Side-chain changes in an antibody Fv modelled against ribosomal protein bL21

An exposed beta sheet is a difficult surface to bind, because charged, polar and greasy side chains lie close together and each needs a different partner. The site on bacterial large ribosomal subunit protein bL21 posed this problem to an antibody Fv. All structures and binding outcomes described here were predicted by computer, and none was measured.

Target sequence: MYAIIETGGKQYRVSEGDTLYIEKLPAQPDETVEIDRVLALVDGDSVKIGSPLVDGARVVLKVVRHGRGKKIIVFKYKAKKNYRRKQGHRQAFTQVTVEKIEA

Starting Fv: VH: EVKLVESGGDLVKPGGSLKLSCAASGFTFSSYVMSWVRQTPDKRLEWVATIFYSGKVKYYPDSVKGRFTISRDNAKNTLYLQIDSLKSEDTAIYFCARLYRNVIMDYWGQGTSVTVSS VL: DIVMTQSPATLSVTPGDRVSLSCRASQTVIENVHWYQQKSHESPRLLIKFADELESGIPSRFSGSGSGSDFTLSINSVEPEDVGVYYCQNSVNRPYTFGGGTKLEIK

Folding the sequences together gives this model.
Amino acid sequence: MYAIIETGGKQYRVSEGDTLYIEKLPAQPDETVEIDRVLALVDGDSVKIGSPLVDGARVVLKVVRHGRGKKIIVFKYKAKKNYRRKQGHRQAFTQVTVEKIEA
Amino acid sequence: EVKLVESGGDLVKPGGSLKLSCAASGFTFSSYVMSWVRQTPDKRLEWVATIFYSGKVKYYPDSVKGRFTISRDNAKNTLYLQIDSLKSEDTAIYFCARLYRNVIMDYWGQGTSVTVSS
Amino acid sequence: DIVMTQSPATLSVTPGDRVSLSCRASQTVIENVHWYQQKSHESPRLLIKFADELESGIPSRFSGSGSGSDFTLSINSVEPEDVGVYYCQNSVNRPYTFGGGTKLEIK
């Protein structure tokens, strides 16, 4: 079984036990977070597609840690001409594991 | 205090089977992801299985997939490892471990010894 | 699979020495590296979480550093009780692979 969830403006395909690196959540490490924006559920032959959300569905995440990913430099080709220095930005993330999918 | 106690290790012949057990106490067993890790005679550590809360979600490395089966009985606070089609390279001390934040092995048992020999 | 390479294989020291143990990952593991100590005839014991977080109850002479693919465990002033084997482990993706270990011994 897997679900499609939306959090932090992004969509993720999740199954129980998955490790994900998602947009930062406002929770502490070892806390659980419920995501109720479930766009789809797929369980073998059973497919539920939300309109826009699947009613009563939620996904429980365990927060492992927060961190910053690889350095991201935007405006590469324009920054050379402008002499404005853009500092590199590392994308903030929350590492989670999927504890369960409830329908 | 957290305790993990493994048992079931033995001397077995190639092609044989064993079932290892890990008795857990001092914490809410059903709330933790659990793993098995083995230590071979050369002292290397190898993760060999992980099982999530309900016992339905399980992970194995390719080296043991198809031969090893992790399971749990949450009512008995017991973790299991079924080892089939034993090979000489399965000779090791087998530890059970509790996972903090689902990824960190914060408590290990004392280990149980498995020897595969003709 | 991510290969964790530890060096040196053996380190012989005198009590009071400052030592550093290296762990290198074959690809980036961000900060998802943990360190364990195994004394003779004992099971492994967690020392350091996520490269630099000291586990509760571990002496402050232990510290960790690194990010990406290069990690270090440091012991500021080695004590005789620190004899054992030290392992690093990745937890960024399964399989959660261990390094081959560094044996620390007293001269």

Numbering is sequential along each chain. Binder residues are marked VH or VL, and unmarked residues belong to the target. Each variant was built on, and compared with, the best design so far, called the incumbent.

The first variant changed S to Y at VH position 54 (CDR-H2) and Y to R at VH position 100 (CDR-H3). The starting Fv had no reliable placement on the target, so neither original residue had known partners. The modelled interaction became weaker. The placement stayed uncertain, leaving no contacts to explain why.

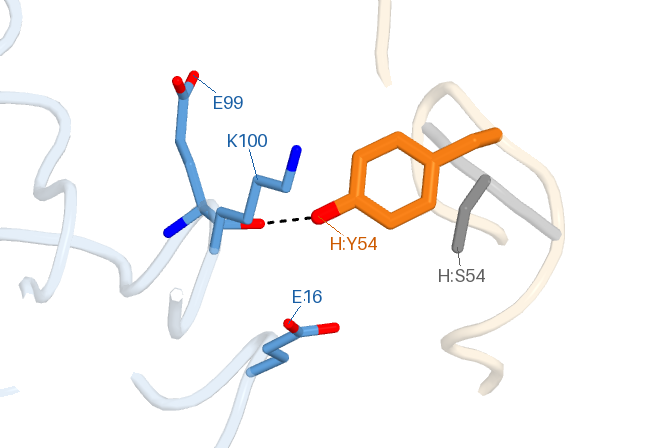
S to Y at VH position 54 near E16, E99 and K100, with the old side chain gray, the new one orange and target residues blue. Each close-up shows one of several predicted models, with close polar atoms joined by dashes; the text counts only contacts that most of the models share.

Two conservative changes followed, I to V at VL position 30 (CDR-L1) and Y to F at VL position 96 (CDR-L3). Removing a methyl and a hydroxyl group weakened the modelled interaction, again without a dependable pose.

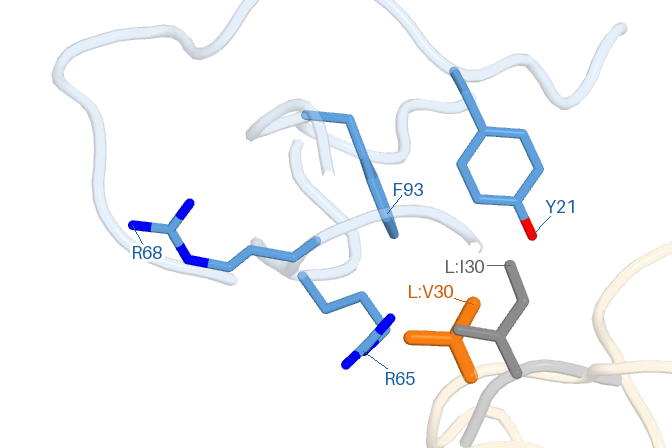
I to V at VL position 30, with Y21, R65, R68 and F93.

Next, R to K at VH position 101 (CDR-H3) was paired with F to I at VL position 50 (CDR-L2). Predicted binding was weaker, and the docking remained too uncertain to interpret.

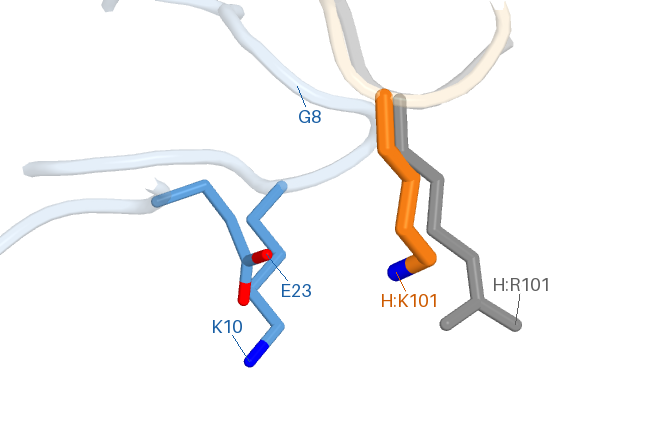
R to K at VH position 101, with G8, K10 and E23 and the old binder overlaid on the new pose.

Another variant combined F to E at VH position 52 (CDR-H2) with R to Q at VH position 101, making the loops more negative. This also gave a weaker modelled interaction, with no trustworthy contacts.

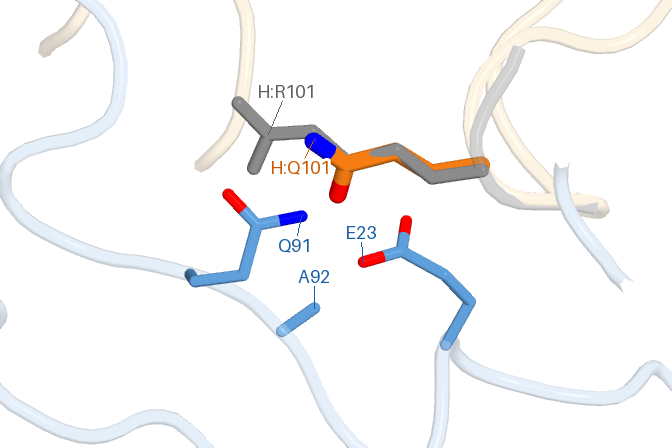
R to Q at VH position 101, with E23, Q91 and A92 and the old binder overlaid on the new pose.

F to T at VH position 52 was then tested with R to H at VL position 94 (CDR-L3). The modelled interaction was essentially unchanged and the pose unresolved, so the starting Fv remained the incumbent.

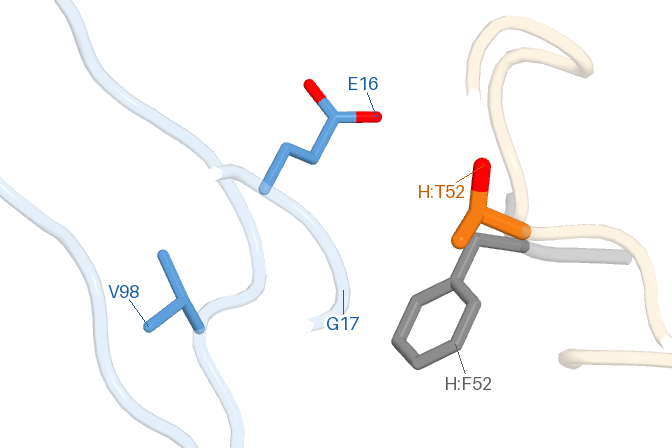
F to T at VH position 52, with E16, G17 and V98.

Within CDR-H2, S to E at VH position 54 was combined with Y to K at VH position 59, both still without assignable partners. The modelled interaction grew stronger, and this variant became the incumbent. In the now interpretable pose, VH K59 hydrogen-bonded to the backbone of E16 and lay against G17, while VH E54 made no consistent contact. The flexible lysine may have helped anchor the loop, although its effect was not isolated.

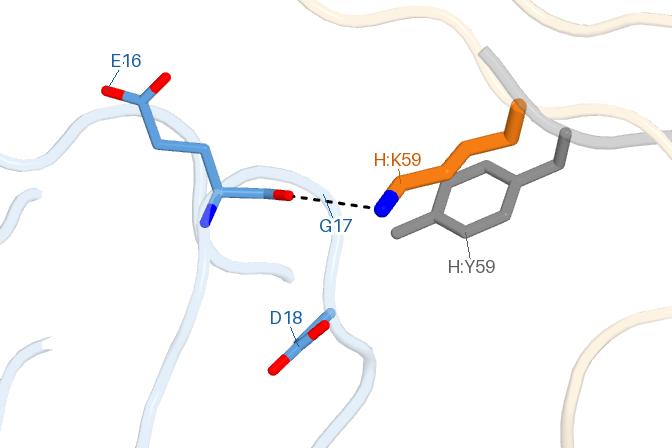
Y to K at VH position 59, with E16, G17 and D18.

The next changes were Y to K at VH position 53 (CDR-H2) and N to S at VL position 32 (CDR-L1). The tyrosine had rested on E99 and hydrogen-bonded to it, and the asparagine had hydrogen-bonded to Y21, R65 and Q95. The modelled interaction became much stronger, and both changes were kept. VH K53 formed a salt bridge with E99, which plausibly outweighed repulsion from nearby K62. VL S32 retained only the bond to Q95. R65 lost its salt bridge with VL E31 but bonded to the backbone of VL I30, suggesting that the smaller serine let the loop settle differently.

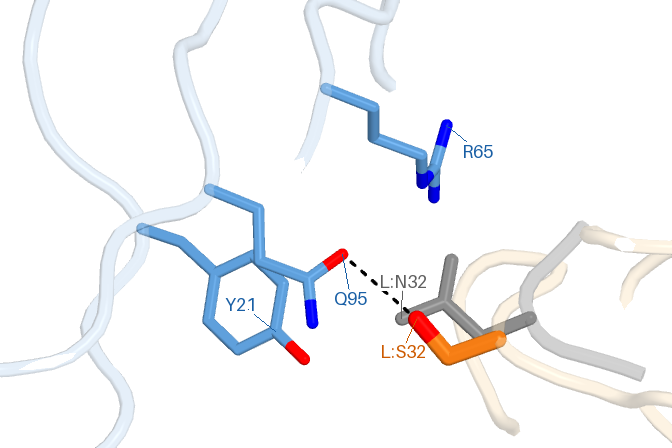
N to S at VL position 32, with Y21, R65 and Q95.

Histidine was introduced twice, as K to H at VH position 53 and N to H at VH position 102 (CDR-H3). The lysine had paired with E99, while the asparagine had touched K62 and hydrogen-bonded to T97 and E99. A weaker modelled interaction resulted. Both histidines touched E99, but the salt bridge and the hydrogen bond to T97 were gone. A mostly neutral ring probably replaced lysine's charge and asparagine's amide poorly.

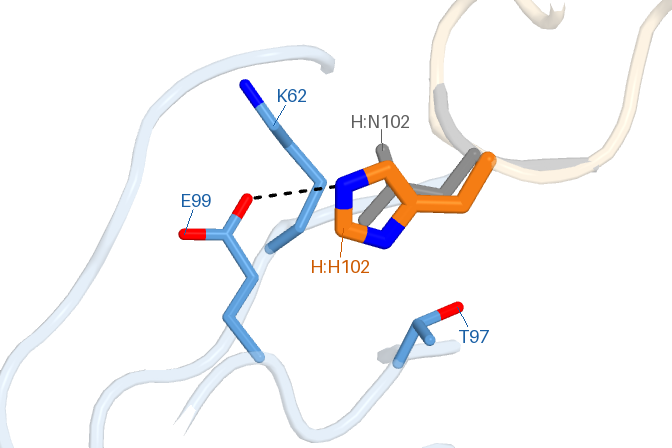
N to H at VH position 102, with K62, T97 and E99.

V to I at VH position 57 (CDR-H2) was paired with F to A at VL position 50. The valine had leaned on E16, and the phenylalanine had covered V64 and R65. The modelled interaction weakened sharply. Isoleucine kept the E16 contact, whereas alanine only grazed R65, and VL V92 lost its backbone hydrogen bond to Y21. Uncovering the hydrophobic patch at V64 was the likelier cause.

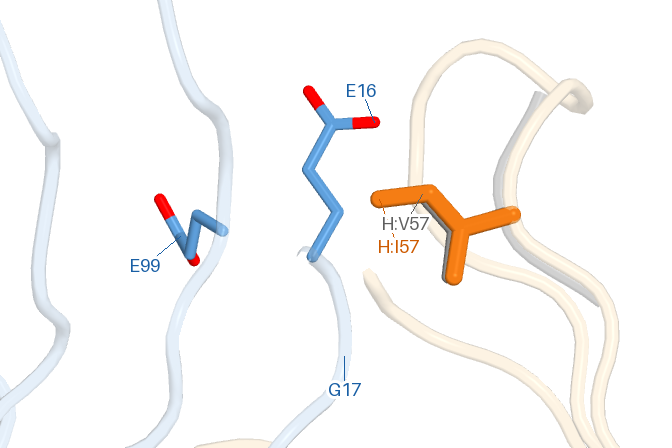
V to I at VH position 57, with E16, G17 and E99.

In CDR-L3, V to R at VL position 92 accompanied R to Y at VL position 94. The valine's backbone had bonded to Y21, and the arginine had bonded to the backbone of G17. Modelled binding strengthened, making this the incumbent. VL R92 kept the backbone bond and also lay against Y21, while VL Y94 merely brushed G17. Arginine suits an aromatic neighbour, and this added contact may have outweighed the lost hydrogen bond.

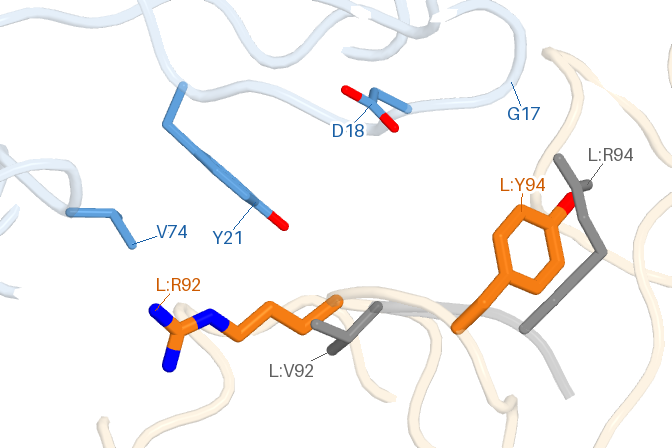
V to R at VL position 92 and R to Y at VL position 94, with G17, D18, Y21 and V74.

I to T at VL position 30 was then combined with R to Y at VL position 92. Both old residues had touched Y21, and the isoleucine had also contacted F93 and bonded through its backbone to R65. The modelled interaction was far weaker. VL Y92 preserved the arginine's contacts, but VL T30 lost both aromatic partners. A small polar residue apparently suited this patch poorly, despite its hydrogen bond to R65 and a restored VL E31 salt bridge.

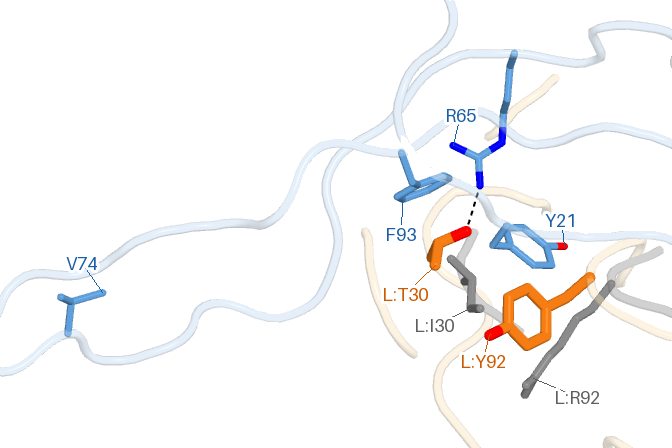
I to T at VL position 30 and R to Y at VL position 92, with Y21, R65, V74 and F93.

Also in CDR-L3, S to G at VL position 91 was tested with N to G at VL position 93. The serine had only skimmed Q95, and the asparagine had no regular partner. The modelled interaction held about level, and the incumbent stood. The glycines made marginal contacts, and VL S32 gained hydrogen bonds to Y21 and R65. The removed side chains had probably contributed little.

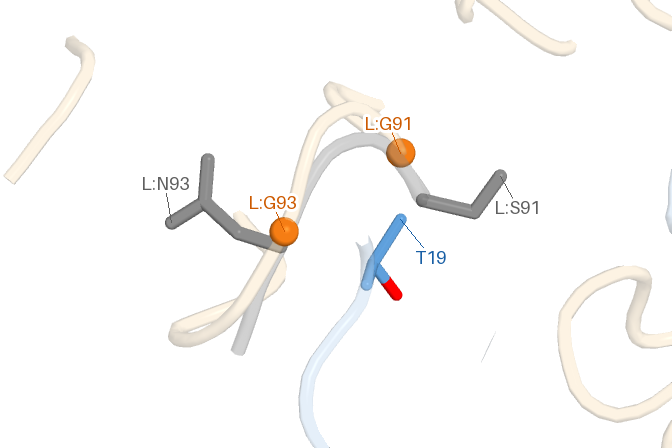
S to G at VL position 91 and N to G at VL position 93, with T19.

R to K at VH position 101 was revisited alongside T to K at VL position 28 (CDR-L1). The arginine had spanned P29, D30 and V64 and bonded to the V64 backbone, while the threonine had no stable contact. The modelled interaction weakened. VH K101 touched only V64 and VL K28 found no partner, suggesting that arginine's broad guanidinium group mattered beyond its charge.

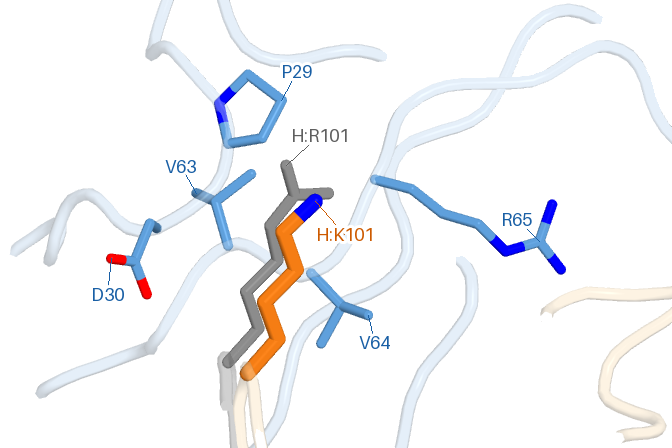
R to K at VH position 101, with P29, D30, V63, V64 and R65.

The same R to K change at VH position 101 was paired with N to T at VH position 102, whose amide had linked T97 and E99. Predicted binding became much weaker. The lysine kept the V64 contacts and formed a salt bridge with D30 but missed P29, and the threonine reached only T97. Elsewhere, VH V103 left V64, VH F52 left E99, and VH E54 lost a salt bridge it had acquired with K100. The substitutions seem to have disturbed both heavy-chain loops.

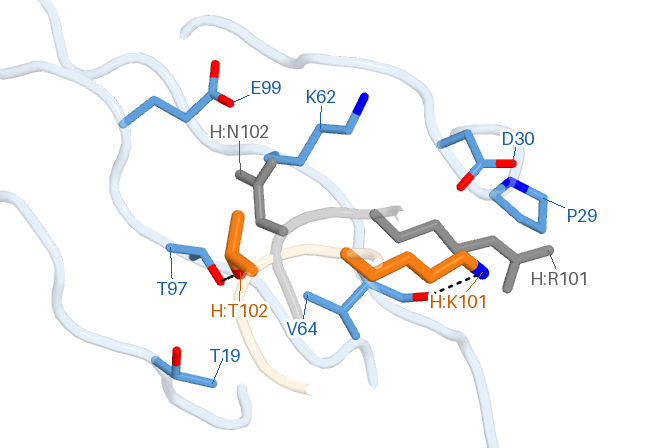
R to K at VH position 101 and N to T at VH position 102, with T19, P29, D30, K62, V64, T97 and E99.

V to S at VH position 57 was combined with Y to L at VH position 100. The valine had rested against E16, and the tyrosine had lightly touched D30. The modelled interaction came out weaker. Serine added a hydrogen bond to the E16 backbone, but leucine made no lasting contact and VH F52 again left E99. These small shifts did not clearly explain the result.

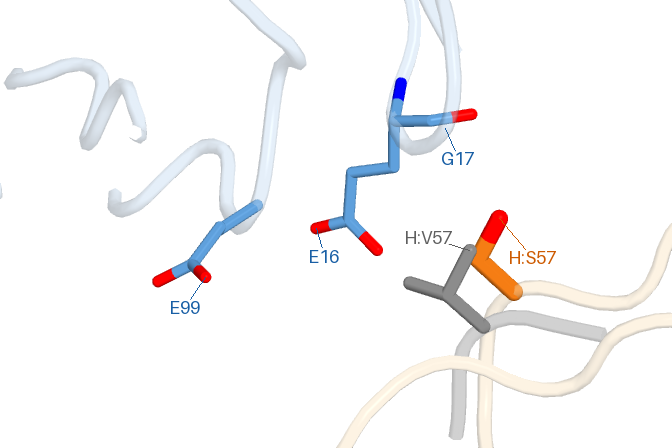
V to S at VH position 57, with E16, G17 and E99.

The best design overall carried VH K53, E54 and K59 together with VL S32, R92 and Y94. Its interface was confidently predicted, and its modelled interaction was far stronger than that of the starting Fv.

Final Fv: VH: EVKLVESGGDLVKPGGSLKLSCAASGFTFSSYVMSWVRQTPDKRLEWVATIFKEGKVKKYPDSVKGRFTISRDNAKNTLYLQIDSLKSEDTAIYFCARLYRNVIMDYWGQGTSVTVSS VL: DIVMTQSPATLSVTPGDRVSLSCRASQTVIESVHWYQQKSHESPRLLIKFADELESGIPSRFSGSGSGSDFTLSINSVEPEDVGVYYCQNSRNYPYTFGGGTKLEIK

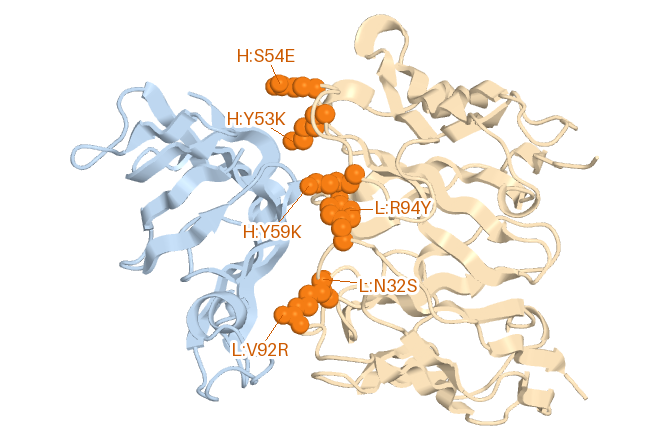
The final complex, with the target pale blue, the binder pale orange and side chains that differ from the start as orange spheres.

Although changes were only tested in pairs, the predictions favored a consistent arrangement. CDR-H2 matched the target's charges, with VH K53 against E99 and VH E54 against K100, while VH F52, V57 and K59 covered E16 and G17. CDR-H3 supplied an arginine at VH position 101 across P29, D30 and V64, and an amide at VH position 102 between T97 and E99. The nonpolar patches favored hydrophobic cover, from VL F50 and VH V103 on V64 and from VL I30 on Y21 and F93. A long arginine at VL position 92 suited Y21, and a small polar serine at VL position 32 suited Q95.

The predictions argued against shrinking VL F50 or I30, removing the charge of VH K53, or replacing VH R101 or N102, even with similar residues. They also discouraged trading close packing for an extra polar bond, since the salt bridge between VL E31 and R65 returned only in variants with much weaker modelled binding.